Refining a nanobody against the GspE N-terminal domain

The starting design is a 120-residue nanobody whose three binding loops, CDR1, CDR2 and CDR3, rest on a mostly helical face of its target, a bacterial type II secretion system protein GspE N-terminal domain-containing protein. All structures and outcomes described here are predictions from a model, and none has been checked by experiment.

Target sequence: MAIEEYEKRFGAIAVEQGYISLEQLLEAMKVQVTEDIEQKKHRPIGQILFELGYMSDSQIEEVLDLVVPKNG

Starting nanobody: QVKLQQSGGGLVQPGGSLRLSCAASESVGFNDTMGWYRQAPGNQRELVATIRISGYTKYADSVKGRFTISRDNAKNTVYLQMNNLEPGDTAVYYCNLNKIVNGKYRIDYWGQGTQVTVSS

Residues are numbered sequentially along each chain, not by an antibody scheme. In CDR1, Phe30 lies against the target's Gly46, Gln47, Phe50 and Ile60, while Asn31 meets target Tyr6, Pro44 and Leu64. CDR2 presents Arg52, Ser54, Tyr56 and Lys58 to an acidic stretch around target Asp57 and Glu61. In CDR3, Ile100 rests on target Leu64, Lys104 touches target Ala2, and Arg106 pairs with target Asp65. Each round edits the best design so far, called the template.

Round 1 makes the edit K58R, and predicted binding is essentially unchanged. The binder's Lys58 forms a salt bridge with target Glu61, though it lies near the like charge of target Lys70. Arginine keeps the bridge, packs against Glu61 and avoids the like charge, to no clear benefit. The template keeps lysine.

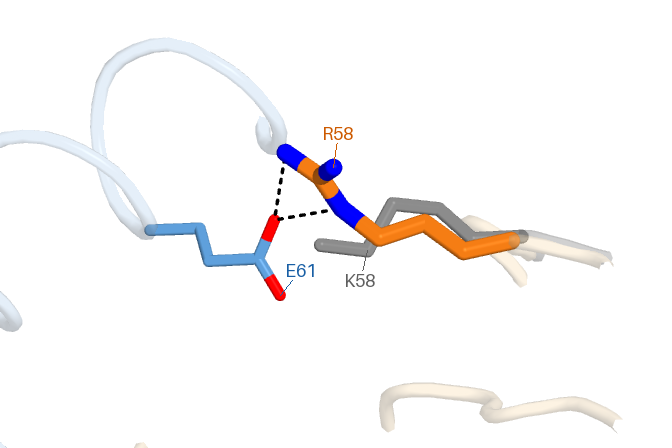
K58R beside target Glu61, with the old side chain in gray, the new one in orange and the target in blue. Each close-up shows one of several predicted models, with close polar atoms joined by dashes; some don't hold up in repeat predictions, and the text doesn't count them.

In round 2, N31V makes the nanobody far less likely to bind, by the model. Asn31 hydrogen-bonds to target Tyr6 and fits against Pro44 and Leu64, whereas the valine variant cannot be placed reliably. A branched, nonpolar side chain may suit this spot poorly, and the edit is dropped.

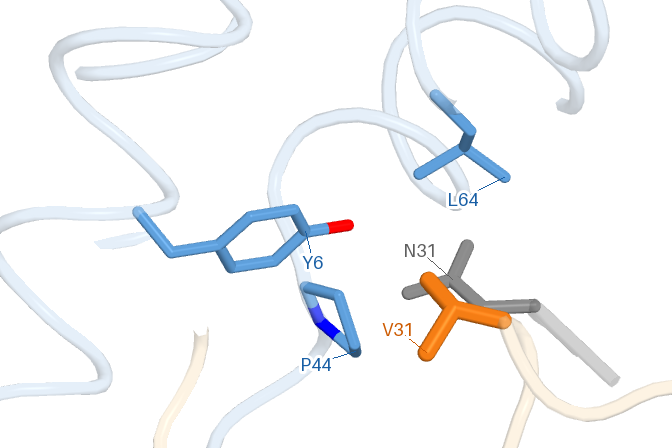
N31V with target Tyr6, Pro44 and Leu64.

Round 3 tries R106Y, and predicted affinity is much lower. Besides its salt bridge to target Asp65, Arg106 hydrogen-bonds to the backbone of target Val68 and lies along Val68 and Lys70. With tyrosine, the model finds no convincing complex, plausibly because a neutral ring cannot replace the charge and reach of arginine. Arg106 stays.

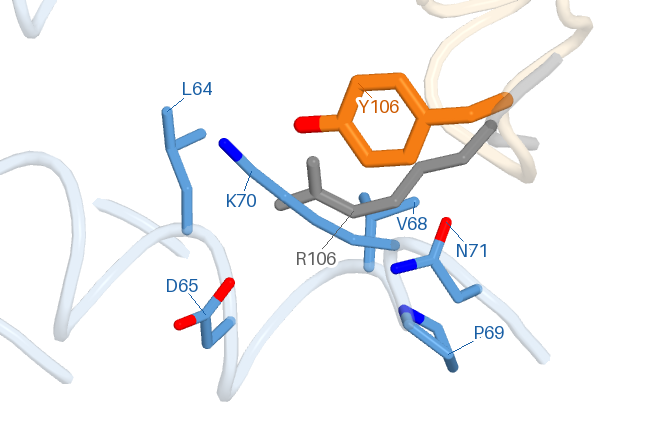
R106Y with target residues including Asp65, Val68 and Lys70.

Round 4 introduces Y56L, and predicted binding is improved. Tyr56 touches target Asp57 and Ser58, while leucine here touches only Asp57. No new contact explains the gain, although a smaller, more flexible side chain may fit more easily against this helix. The Y56L design becomes the template.

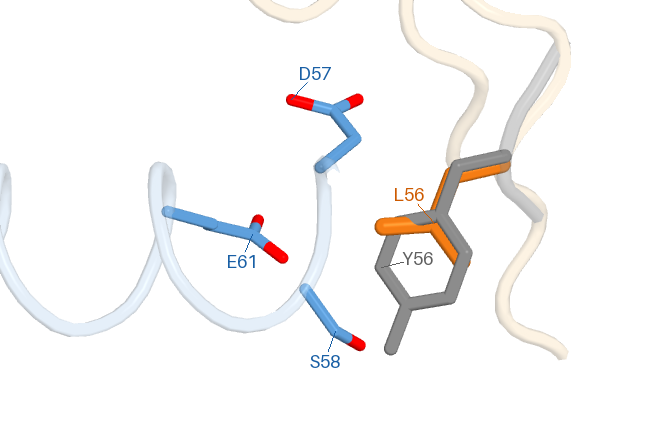
Y56L with target Asp57, Ser58 and Glu61.

The edit in round 5, F30S, is predicted to be severely damaging. In the template, the Phe30 ring nestles against target Gln47, Phe50 and Ile60. Serine is small and polar, so it probably leaves this largely hydrophobic patch uncovered. The variant has no dependable binding position and is discarded.

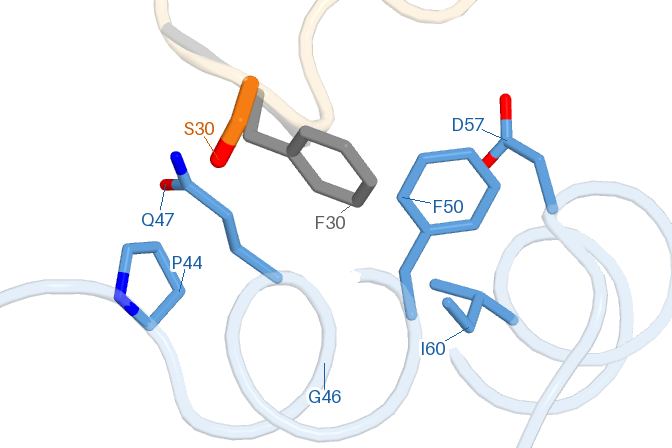
F30S laid onto the earlier design's pose, with target residues including Gln47, Phe50 and Ile60.

Round 6 combines K104R/Y105K, which leaves predicted binding about where it was. In the template, Lys104 and Tyr105 only graze target Val68. Arg104 reaches target Met1 and forms a salt bridge with Glu5, while Lys105 remains marginal. An added salt bridge thus need not yield a better design, and neither edit is kept.

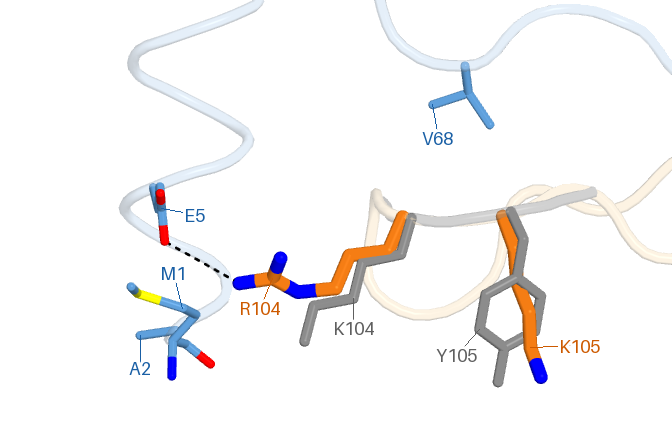
K104R/Y105K with target Met1, Ala2, Glu5 and Val68.

In round 7, L56F/I100N is expected to hurt badly. Leu56 rests on target Asp57 and Ile100 on target Leu64, but the variant's placement is too uncertain to assign contacts. Returning a ring to position 56, making position 100 polar, or both could be responsible. The template stands.

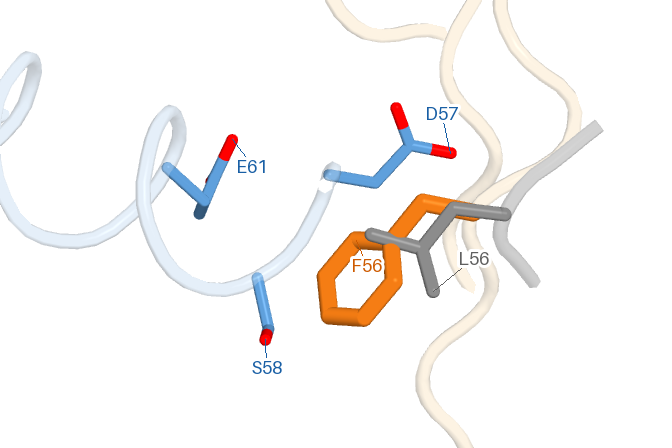
L56F with target Asp57, Ser58 and Glu61.

Round 8 tests N31D, which is predicted to be tolerated, with no clear gain. In the current template, Asn31 touches target Pro44 and Leu64 but lacks its earlier hydrogen bond to Tyr6. Aspartate, nearly identical in shape, preserves the packing and restores that bond. Either small polar residue seems to serve, and asparagine remains.

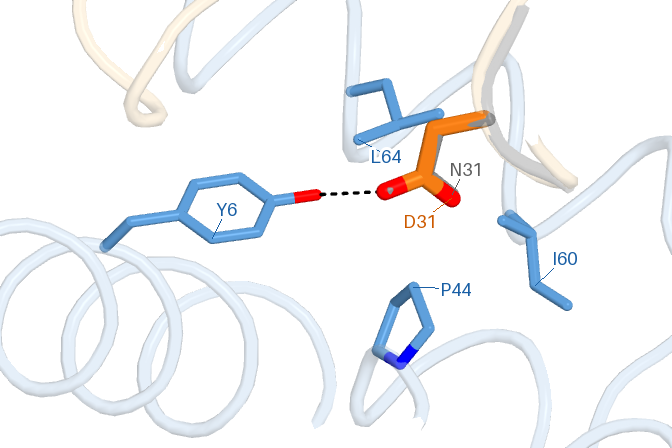
N31D with target Tyr6, Pro44, Ile60 and Leu64.

With N31M in round 9, predicted binding is sharply reduced. Methionine retains asparagine's contacts with target Pro44 and Leu64 and adds Ile60, so the contacts alone do not explain the loss. Taken with valine and aspartate, the result suggests that binder position 31 prefers a small polar residue despite its nonpolar neighbors. The edit is set aside.

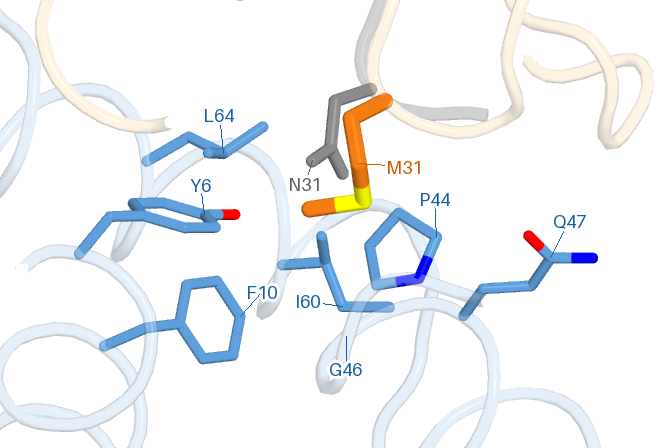
N31M with target residues including Pro44, Ile60 and Leu64.

Round 10 pairs G103V/K104R, and predicted affinity is higher. Gly103 only brushes target Tyr6, Val67 and Val68, and Lys104 scarcely reaches Val68. Now Val103 sits against target Glu7, and Arg104 both lies on target Tyr6 and hydrogen-bonds to it. CDR3 appears to gain a hold on the target's first helix. The credit cannot be divided, and the different partners of Arg104 in round 6 suggest that its role depends on its neighbors. Both edits enter the template.

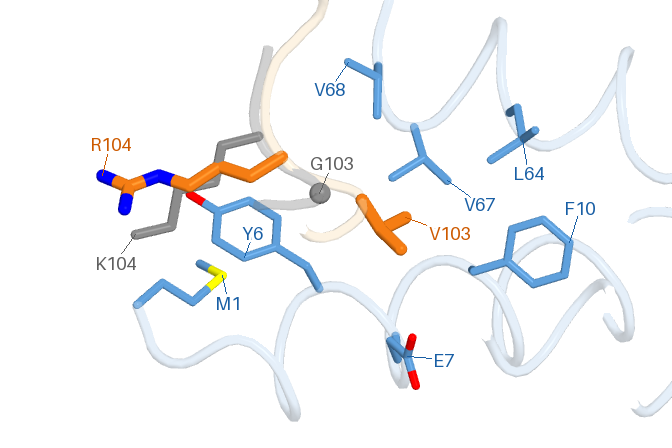
G103V/K104R with target residues including Tyr6, Glu7 and Val68.

In round 11, N102L/R104Y gives a design that the model finds much less likely to bind. Asn102 rests on target Ile3, which leucine hardly reaches. Tyr104 touches target Met1 in place of arginine's interactions with Tyr6, and the binder's Val103 loses target Glu7. The loop's hold seems to loosen as a whole, though neither edit can be blamed alone. Both are dropped.

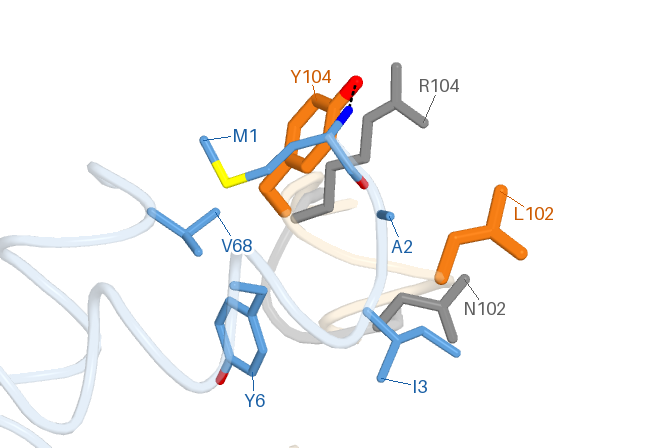
N102L/R104Y with target residues including Met1, Ile3 and Tyr6.

Round 12 makes F30Y/R52E, predicted to be highly damaging. Phe30 covers target Gln47, Phe50 and Ile60, while Arg52 lies across target Asp57 and Glu61 and forms a salt bridge with Asp57. No trustworthy arrangement emerges for the variant. Glutamate would probably be repelled by these acids, and the tyrosine hydroxyl may be awkward to bury, but the two effects are not separated. The template is retained.

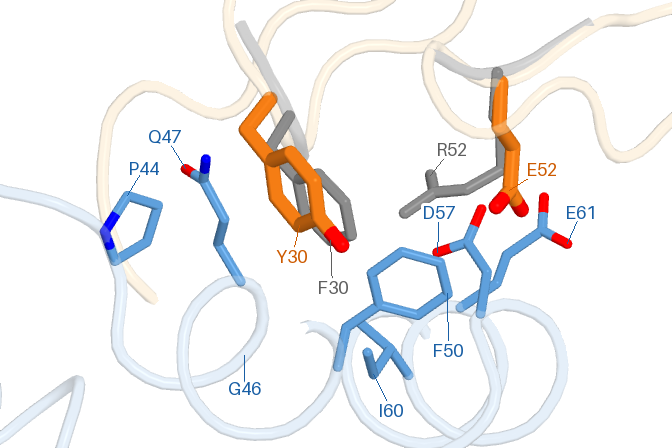
F30Y/R52E laid onto the earlier design's pose, with target residues including Phe50, Asp57, Ile60 and Glu61.

Round 13 brings N102L/V103L, and predicted affinity stays about the same. Leu102 contacts target Ile3 as asparagine does, and Leu103 adds target Tyr6 to valine's contact with Glu7. Neither is adopted. That N102L is accommodated here hints that R104Y was the more costly edit in round 11.

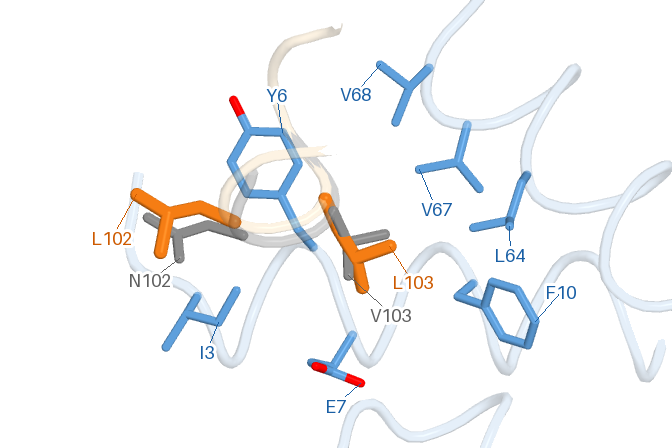
N102L/V103L with target residues including Ile3, Tyr6 and Glu7.

In round 14, L56A/I100V reduces predicted binding. Leu56 touches both Asp57 and Ser58 of the target in this template, whereas alanine reaches only Asp57. Val100 loses isoleucine's contact with target Leu64 and merely skims Val68. The binder's Phe30 picks up target Gly46, but this apparently does not offset the packing lost at one or both shortened side chains. Leu56 and Ile100 stay.

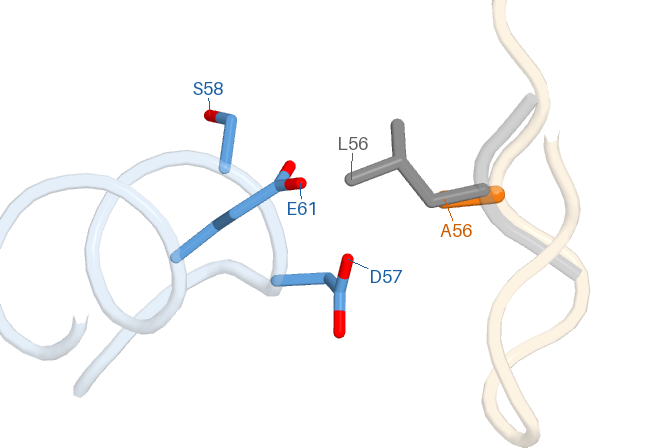
L56A with target Asp57, Ser58 and Glu61.

Round 15 applies K58R to the current template, and the edit is predicted to be roughly neutral. Arginine keeps lysine's salt bridge to target Glu61 and adds a hydrogen bond to the target's Ser58. As in round 1, either positive side chain seems adequate, and lysine is kept.

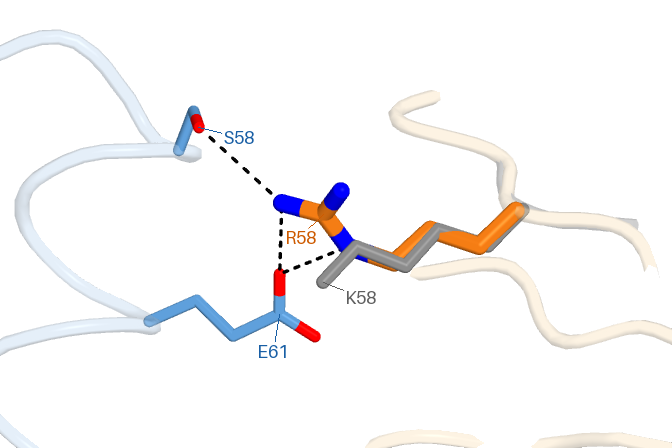
K58R with target Ser58 and Glu61.

The edit in round 16, S54Y, is expected to hurt a great deal. Ser54 fits against target Phe50 and Asp57 and hydrogen-bonds to Asp57. Tyrosine keeps Phe50 but gives up Asp57, bonding to target Glu51 instead. Elsewhere, binder Phe30 gains target Gly46 and binder Val103 loses target Glu7, suggesting that the bulky ring shifts how the nanobody sits. Serine is retained.

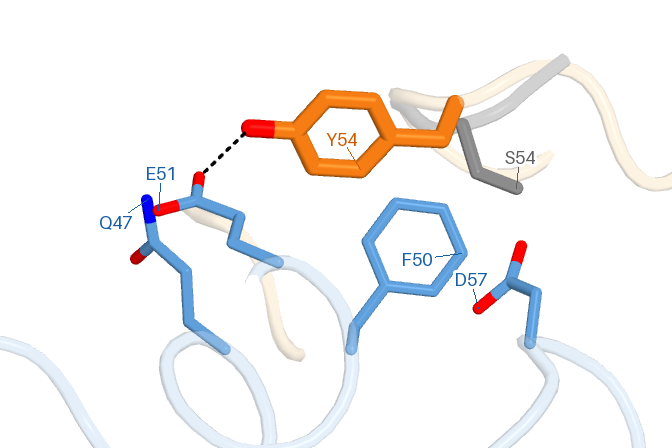
S54Y with target Gln47, Phe50, Glu51 and Asp57.

Round 17 tests R104F, and predicted affinity is far lower. Phenylalanine still touches target Tyr6 and adds Met1 and Ala2, but it cannot make arginine's hydrogen bond to Tyr6. This single edit suggests that ring packing is a poor substitute for a long, positively charged side chain here, in keeping with round 11. Arg104 remains.

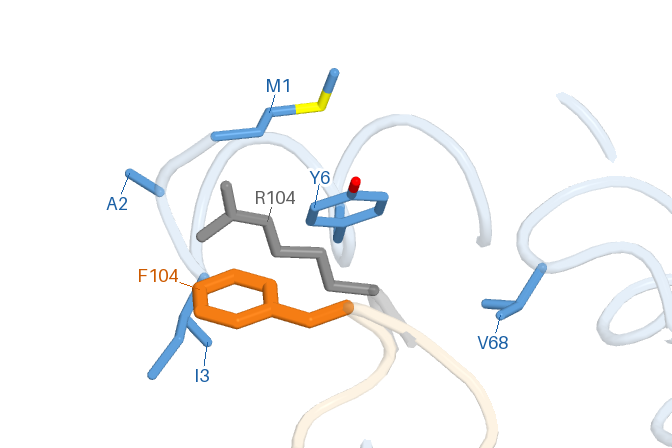
R104F with target residues including Met1, Ala2 and Tyr6.

The best design overall is the template from round 10, carrying Y56L/G103V/K104R. Its predicted binding is greatly improved over the start, and the model is confident in its interface.

Final nanobody: QVKLQQSGGGLVQPGGSLRLSCAASESVGFNDTMGWYRQAPGNQRELVATIRISGLTKYADSVKGRFTISRDNAKNTVYLQMNNLEPGDTAVYYCNLNKIVNVRYRIDYWGQGTQVTVSS

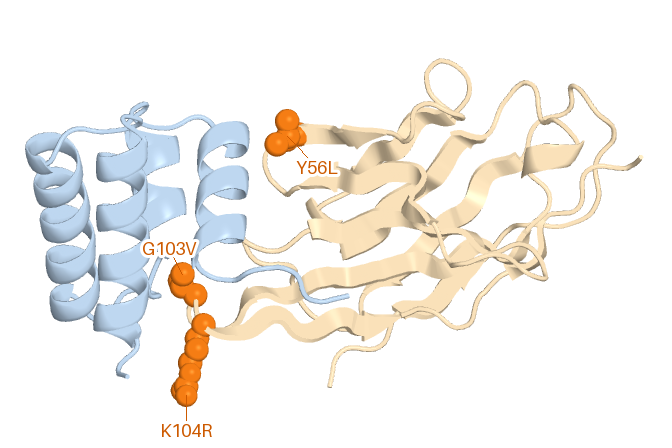
The whole final complex, with the target in pale blue, the binder in pale orange and the side chains changed by Y56L/G103V/K104R as orange spheres.

The predictions favor a binder that covers the target's Phe50 and Ile60 with Phe30 and keeps a small polar residue, asparagine or aspartate, at position 31. They favor positive charges opposite the target's acids: Arg52 at Asp57, lysine or arginine at binder position 58 for Glu61, and Arg106 at Asp65. Among these, the best design has a small hydrogen-bonding Ser54, leucine in preference to tyrosine at 56, and Ile100 on target Leu64. Val103 and Arg104 together extend the interface to target Glu7 and Tyr6, and a pair of leucines at binder positions 102 and 103 is tolerated.

The single edits argue against serine at binder position 30, nonpolar residues at 31, and aromatic rings at 54, 104 or 106. Paired edits warn, less specifically, against a negative charge at 52 and a shorter or polar residue at 100. Extra contacts alone are a poor guide, since several variants gain them without any rise in predicted affinity.